The target was the RelE/StbE replicon stabilization toxin from Gammaproteobacteria.

Target sequence: MRDYKLTKQAFKVLKLLVKNDPKVAKKIKNIINNLRNDSITGESLQGYRQFKKIRAGKYRLIYTYQEEILLIAIIEKRETVYQTFAHLAKCTNFLEK

Starting minibinder sequence: MTTYEMIRSADKAAMRDVIARFEAENGVSDTWDDDLVKFVKRQLKAEVAAKGKPSKKELELANLSDDELDDVLAARFGGLLFDRFLEMAQ

Computed backbone of the complex, before any changes:
């Protein structure tokens, strides 16, 4: 399985979910592991070809691969995920380590 | 290995040891995540205080705010921290 990283946004959402809804947090962990071993794949984002989106209940994960590492870029409710991505994609350090 | 070196190299085994020490001294609680950040900051400051000539980067890391250090730990160890959070929730 390849390694994975979380952006600040993704990590903060997961931290809240572990506290507030641990079953959803565990579901997202399972999805991440399935992405790490290539057993599932998401759909490409329009306009941002290197990013893919995948469902996790009412949440959406936006992810990409950097240097063969899985990067979880955004975890957000489906209603706001594109707004969040569009805003953060304009920030100079969004994908920085 | 110092806490500074652990963070710079993203040494996961060393971070597991830091978490184990933290939990042995403080237990686990609803504020575990915030308390861990404070614990790591205390280790960084103690290392700087013990040095005659700490580097600029060592001082910079030890002087981060709690929020800034939290971001650094998430960037280096997010998966490991997330796994520990899930273990505690079970």
């Amino acid at each position: 399985m390849r390694d994975y990283k979380l952006t600040k946004q993704a990590f903060k959402v997961l931290k809240l979910l572990v506290k507030n809804d641990p079953k959803v947090a565990k579901k997202i962990k399972n999805i991440i592991n399935n992405l790490r071993n290539d057993s599932i794949t998401g759909e490409s984002l329009q306009g941002y070809r290197q990013f893919k989106k995948i469902r996790a209940g009412k949440y959406r994960l936006i992810y990409t691969y950097q240097e063969e590492i899985l990067l979880i870029a955004i975890i957000e409710k489906r209603e706001t995920v594109y707004q969040t991505f569009a805003h953060l994609a304009k920030c100079t350090n969004f994908l920085e380590k | 290995m110092t806490t500074y070196e652990m963070i710079r190299s993203a040494d996961k085994a060393a971070m597991r040891d830091v978490i184990a020490r933290f939990e042995a001294e403080n237990g686990v609680s609803d504020t575990w995540d915030d308390d861990l950040v404070k614990f790591v900051k205390r280790q960084l400051k103690a290392e700087v205080a013990a040095k005659g000539k700490p580097s600029k980067k060592e001082l910079e890391l030890a002087n981060l705010s709690d929020d800034e250090l939290d971001d650094v730990l998430a960037a280096r160890f997010g998966g490991l921290l997330f796994d520990r959070f899930l273990e505690m929730a079970q």

Computation, not experiment, underlay every structure and every effect on binding described here.

In the first round, Lys12His, in the binder's second helix, rendered it less potent in predicted binding. The lysine had only grazed target Asp3, and the histidine could not be placed with confidence, so the contacts left the loss unexplained. The starting design remained the parent, the sequence on which the next replacement was made.

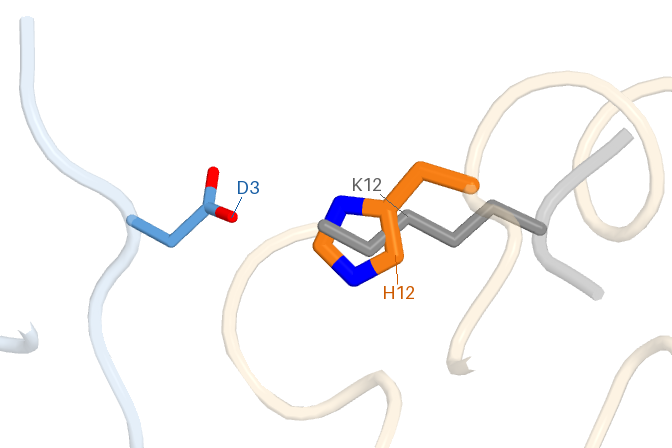
Lys12His beside target Asp3, with the old side chain in gray, the new one in orange and the target's residues in blue. Only one of the repeated predictions is pictured each time, with dashes for its possible hydrogen bonds; only those that persist from model to model count as bonds in the text.

Predicted affinity after Phe85Met, in the binder's fifth helix, was greatly improved. The phenylalanine had rested against target Phe11, Lys15 and Val18, whereas methionine kept only Lys15. Elsewhere, binder Asp83 gained a hydrogen bond to target Tyr4, and binder Leu86 lost contact with target Val18. A flexible chain in place of a rigid ring may have let the helix settle more favorably. This variant became the parent.

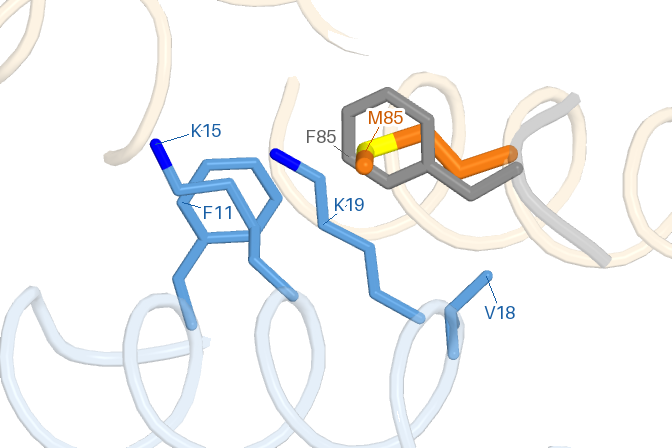
Phe85Met with target Phe11, Lys15, Val18 and Lys19.

Following Lys12Glu, the complex showed essentially unchanged computed binding. In this parent the lysine formed a salt bridge with target Asp3; glutamate found no lasting partner, while binder Phe82 gained contact with target Phe11. Tolerance of a reversed charge suggested that the bridge was worth little. Lysine was kept.

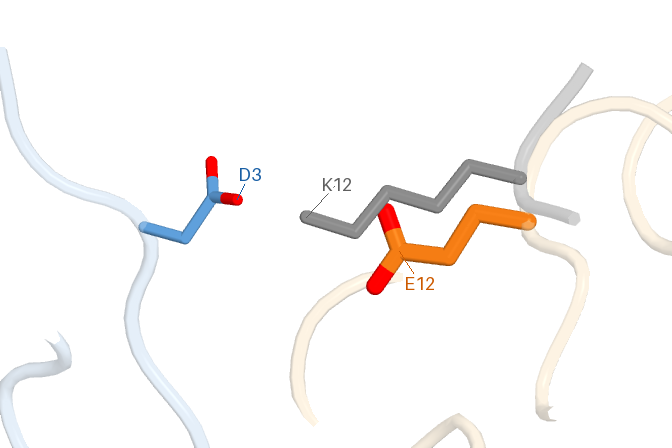
Lys12Glu with target Asp3.

The Met85Gln variant underperformed the parent in modelled binding. Methionine had lain against target Lys15, but glutamine only skimmed target Phe11, Lys15 and Val18, and binder Phe82 lost its contact with target Ala25. Although similar in size, the polar amide probably suited this largely nonpolar patch less well than the thioether. Methionine stayed.

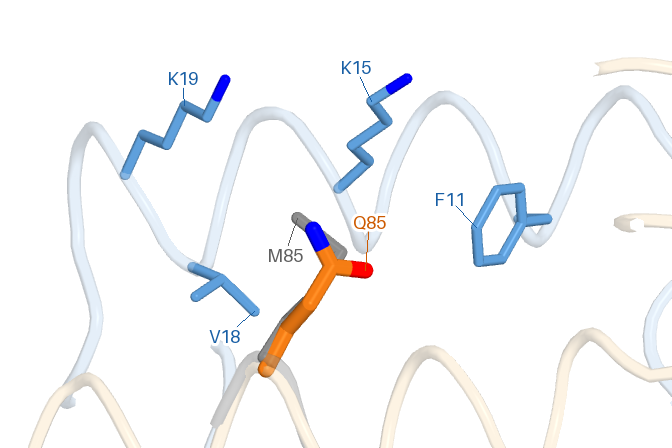
Met85Gln with target Phe11, Lys15, Val18 and Lys19.

Asp71His, in the fifth helix, was predicted to leave the binder about as able to bind as before. Aspartate had both leaned on target Lys8 and paired with its charge; histidine preserved the contact without the salt bridge. Ion pairs near solvent often yield little net energy, which might explain the indifference. The replacement was not carried forward.

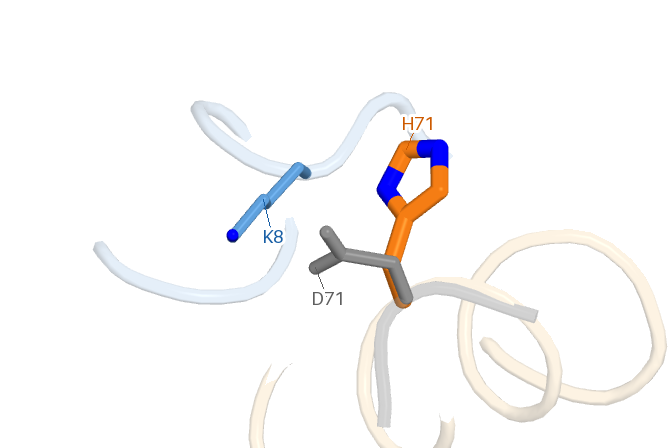
Asp71His with target Lys8.

Asp83Tyr, further along the same helix, made the binder far less potent by prediction. Aspartate had formed a hydrogen bond with target Tyr4 and a salt bridge with target Lys29. Tyrosine merely lay against both and hydrogen-bonded to target Asn33 instead, while binder Met85 gained contact with target Phe11. These additions apparently could not make up for a compact carboxylate serving two polar partners at once. Aspartate was retained.

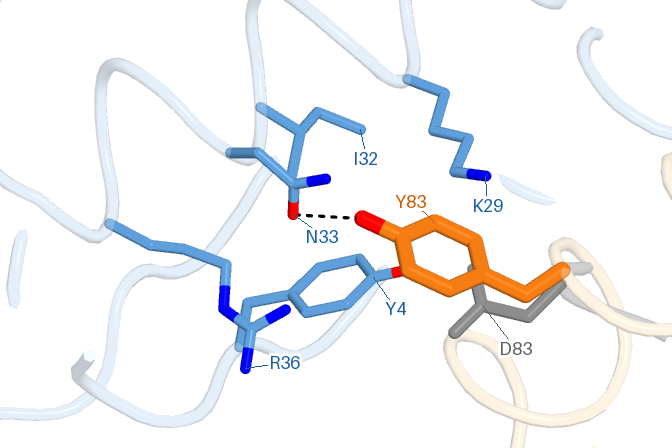
Asp83Tyr with target Tyr4, Lys29, Ile32, Asn33 and Arg36.

Computed affinity after Leu86Val, late in the fifth helix, was about the same. Leucine had touched target Ala25, Lys26 and Lys29, and the shorter valine reached only the two lysines. Meanwhile binder Asp83 settled against target Lys29, and binder Met85 against target Phe11 and Val18, perhaps offsetting the loss. The parent kept leucine.

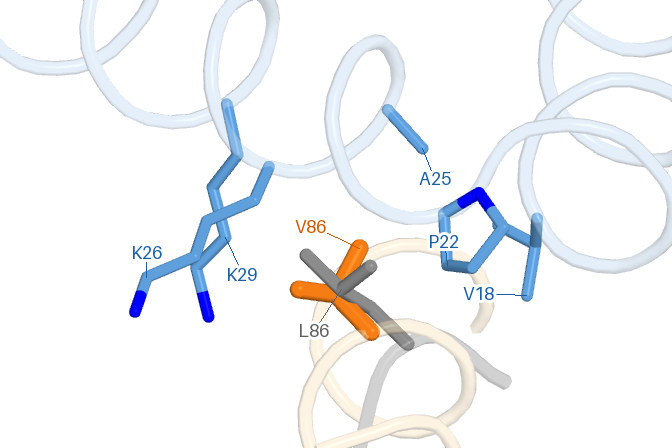
Leu86Val with target Val18, Pro22, Ala25, Lys26 and Lys29.

Following Lys12Asn, the modelled complex showed no appreciable change in binding. The salt bridge to target Asp3 disappeared, and the short, neutral asparagine made no persistent contact. As with glutamate, the bridge appeared dispensable, but removing it brought no benefit, and lysine remained.

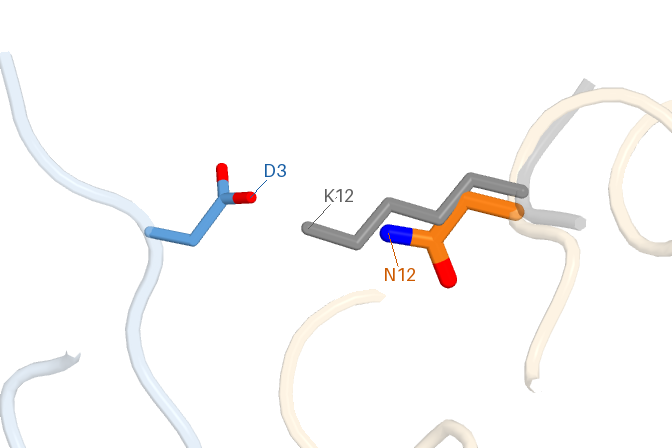
Lys12Asn with target Asp3.

The Asp33Met variant, altered in the third helix, far outperformed the parent in predicted binding. Aspartate had lain against target Lys15 and formed salt bridges with it and with target Lys19. Methionine gave up both bridges, stayed against Lys15 and reached target Phe11, while binder Met85 gained contacts with target Phe11 and Val18. The two methionines plausibly formed a hydrophobic cluster worth more than the ion pairs; a lysine offers a hydrocarbon stem as well as a charge. This variant became the parent.

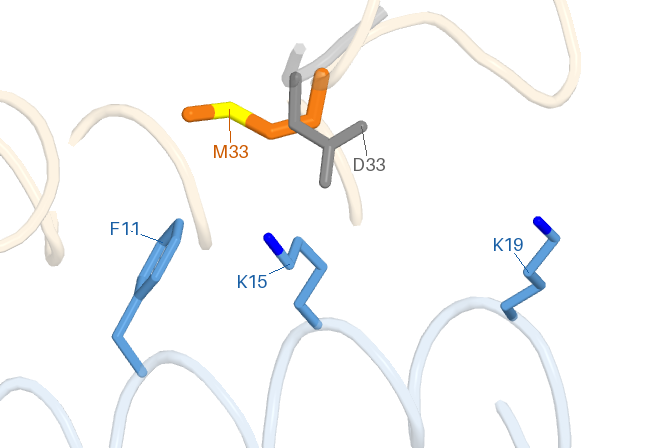
Asp33Met with target Phe11, Lys15 and Lys19.

Leu81Tyr, in the fifth helix, was expected to leave the binder less able to bind. Both side chains met target Phe11, but with tyrosine the salt bridge between binder Asp70 and target Lys15 was lost. The larger ring may have disturbed its neighbors without winning a new partner. Leucine was kept.

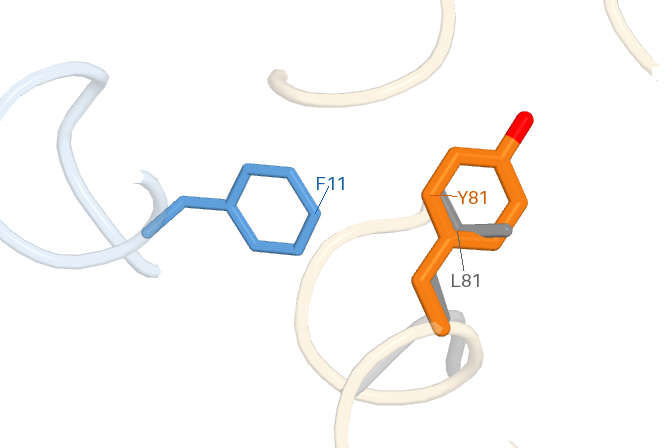
Leu81Tyr with target Phe11.

Met1Gln rendered the binder neither more nor less potent in the predictions. The position lay in the amino-terminal loop, where neither residue engaged the target consistently, so a change in polarity presumably had little to act on. The parent stood.

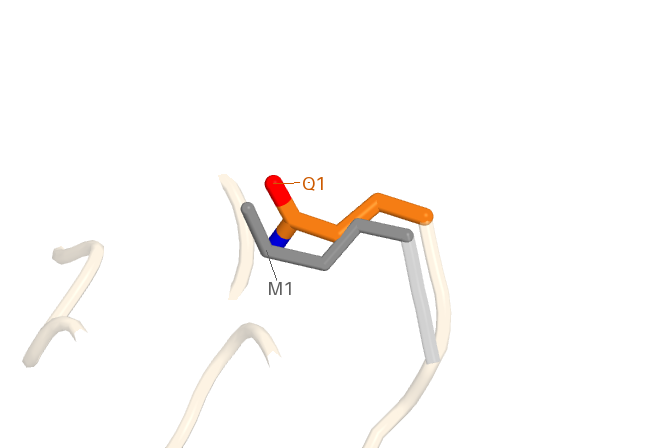
Met1Gln, with no target residue near enough to be drawn.

Modelled affinity after Ala75Val, in the fifth helix, was improved. Alanine had scarcely reached target Glu96, whereas valine rested against Lys97, the target's last residue. Its two extra methyl groups probably filled space that alanine had left open. Valine joined the two adopted methionines in the new parent.

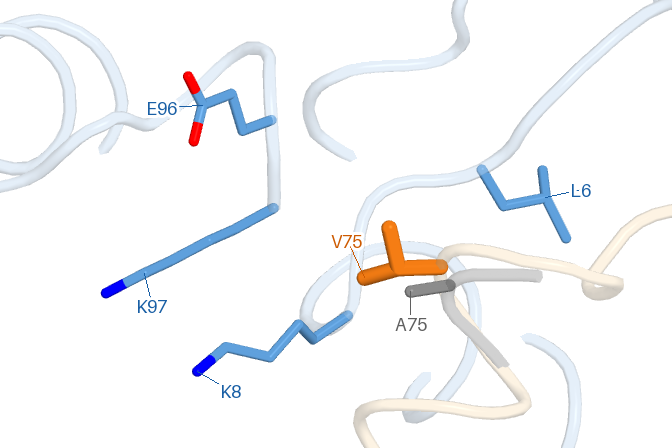
Ala75Val with target Leu6, Lys8, Glu96 and Lys97.

Following Phe82Ile, also in the fifth helix, the complex showed impaired predicted binding. The ring had spanned target Leu14, Val18, Ala25 and Lys29, whereas isoleucine touched only target Phe11 and Leu14. Binder Gly79 and Asp83 both lost their hydrogen bonds to target Tyr4, and binder Met85 parted from target Val18. The ring's reach thus seemed to help seat the surrounding helix, and phenylalanine stayed.

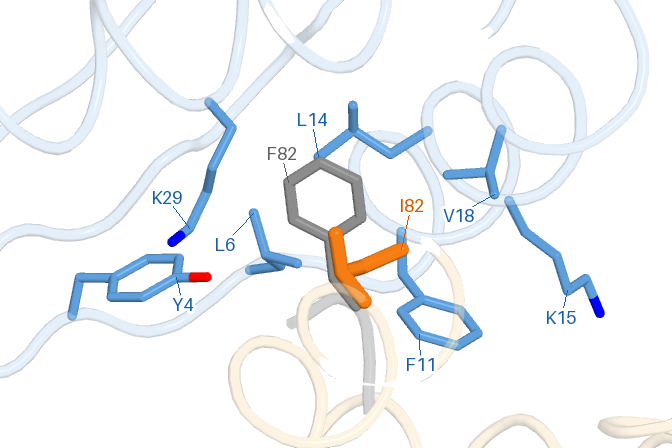
Phe82Ile with target Tyr4, Leu6, Phe11, Leu14, Lys15, Val18 and Lys29.

The Val75Tyr variant fell short of the parent in computed binding. Tyrosine kept valine's contact with target Lys97, added one with target Glu96 and hydrogen-bonded to that residue's backbone. These richer contacts did not explain the decline, although fitting a bulky ring against the end of the target chain may have carried a cost. Valine was retained.

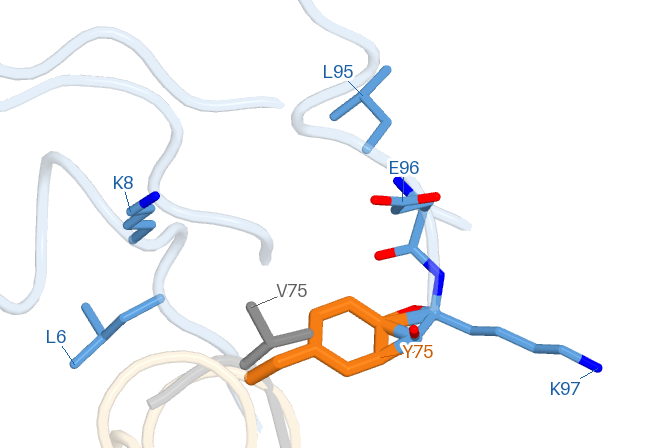
Val75Tyr with target Leu6, Lys8, Leu95, Glu96 and Lys97.

Gly79Met, within the fifth helix, was predicted to leave the binder less able to bind. The glycine backbone had formed a hydrogen bond with target Tyr4. Methionine pressed against that tyrosine instead, and binder Asp83 lost its own hydrogen bond to it as well. Having no side chain here probably allowed the close approach that both bonds required. Glycine stayed.

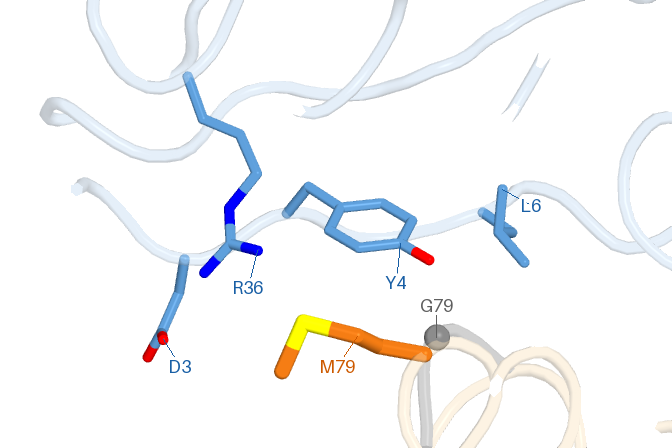
Gly79Met with target Asp3, Tyr4, Leu6 and Arg36.

Leu86Tyr left the binder's predicted potency about where it had been. Like valine, tyrosine kept leucine's contacts with target Lys26 and Lys29 but not Ala25. Binder Phe82 also lost touch with target Ala25, and binder Met85 with target Val18. Position 86 appeared to accept quite different shapes against the two lysines. The replacement was not adopted.

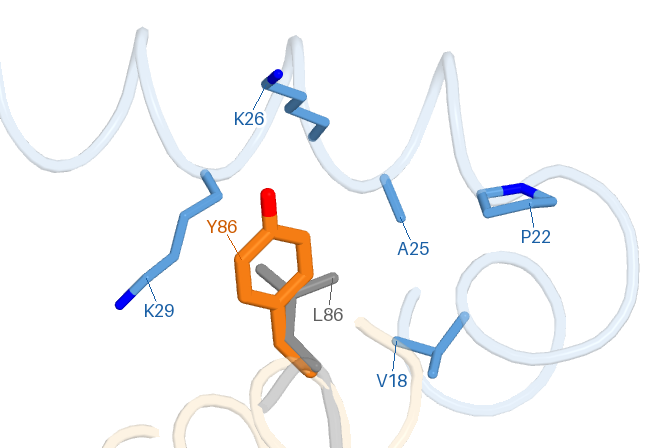
Leu86Tyr with target Val18, Pro22, Ala25, Lys26 and Lys29.

The best design overall carried Asp33Met, Ala75Val and Phe85Met. It was predicted to bind far better than the starting design, and its interface was modelled with confidence.

Final sequence: MTTYEMIRSADKAAMRDVIARFEAENGVSDTWMDDLVKFVKRQLKAEVAAKGKPSKKELELANLSDDELDDVLAVRFGGLLFDRMLEMAQ

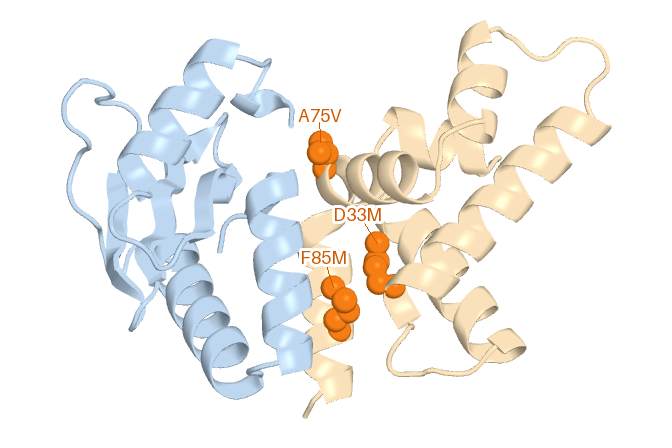
The whole final complex, with the target in pale blue, the binder in pale orange and the side chains that differ from the start as orange spheres.

For this lysine-rich target surface, the predictions favored nonpolar packing supported by a few well-placed polar bonds, mostly from the binder's fifth helix. Methionines at binder positions 33 and 85 covered target Phe11 and Lys15, with binder Ala74 and Leu81 also against Phe11 and binder Asp70 paired with the charge of Lys15. Position 82 did better with an aromatic ring spanning target Leu14, Val18, Ala25 and Lys29, and position 75 with a modest branched side chain against target Lys97. Glycine at 79 and aspartate at 83 preserved the hydrogen bonds to target Tyr4, the aspartate also pairing with target Lys29.

On the binder, the predictions disfavored tyrosine at 75, 81 and especially 83, methionine at 79, isoleucine at 82, phenylalanine or glutamine at 85, aspartate at 33 and, for unclear reasons, histidine at 12. Positions 1, 71 and 86 tolerated the replacements tried. Acidic partners for the target's lysines were favored only selectively: the carboxylate at 83 appeared valuable, the one at 71 dispensable, and the one at 33 better exchanged for a flexible hydrophobic chain.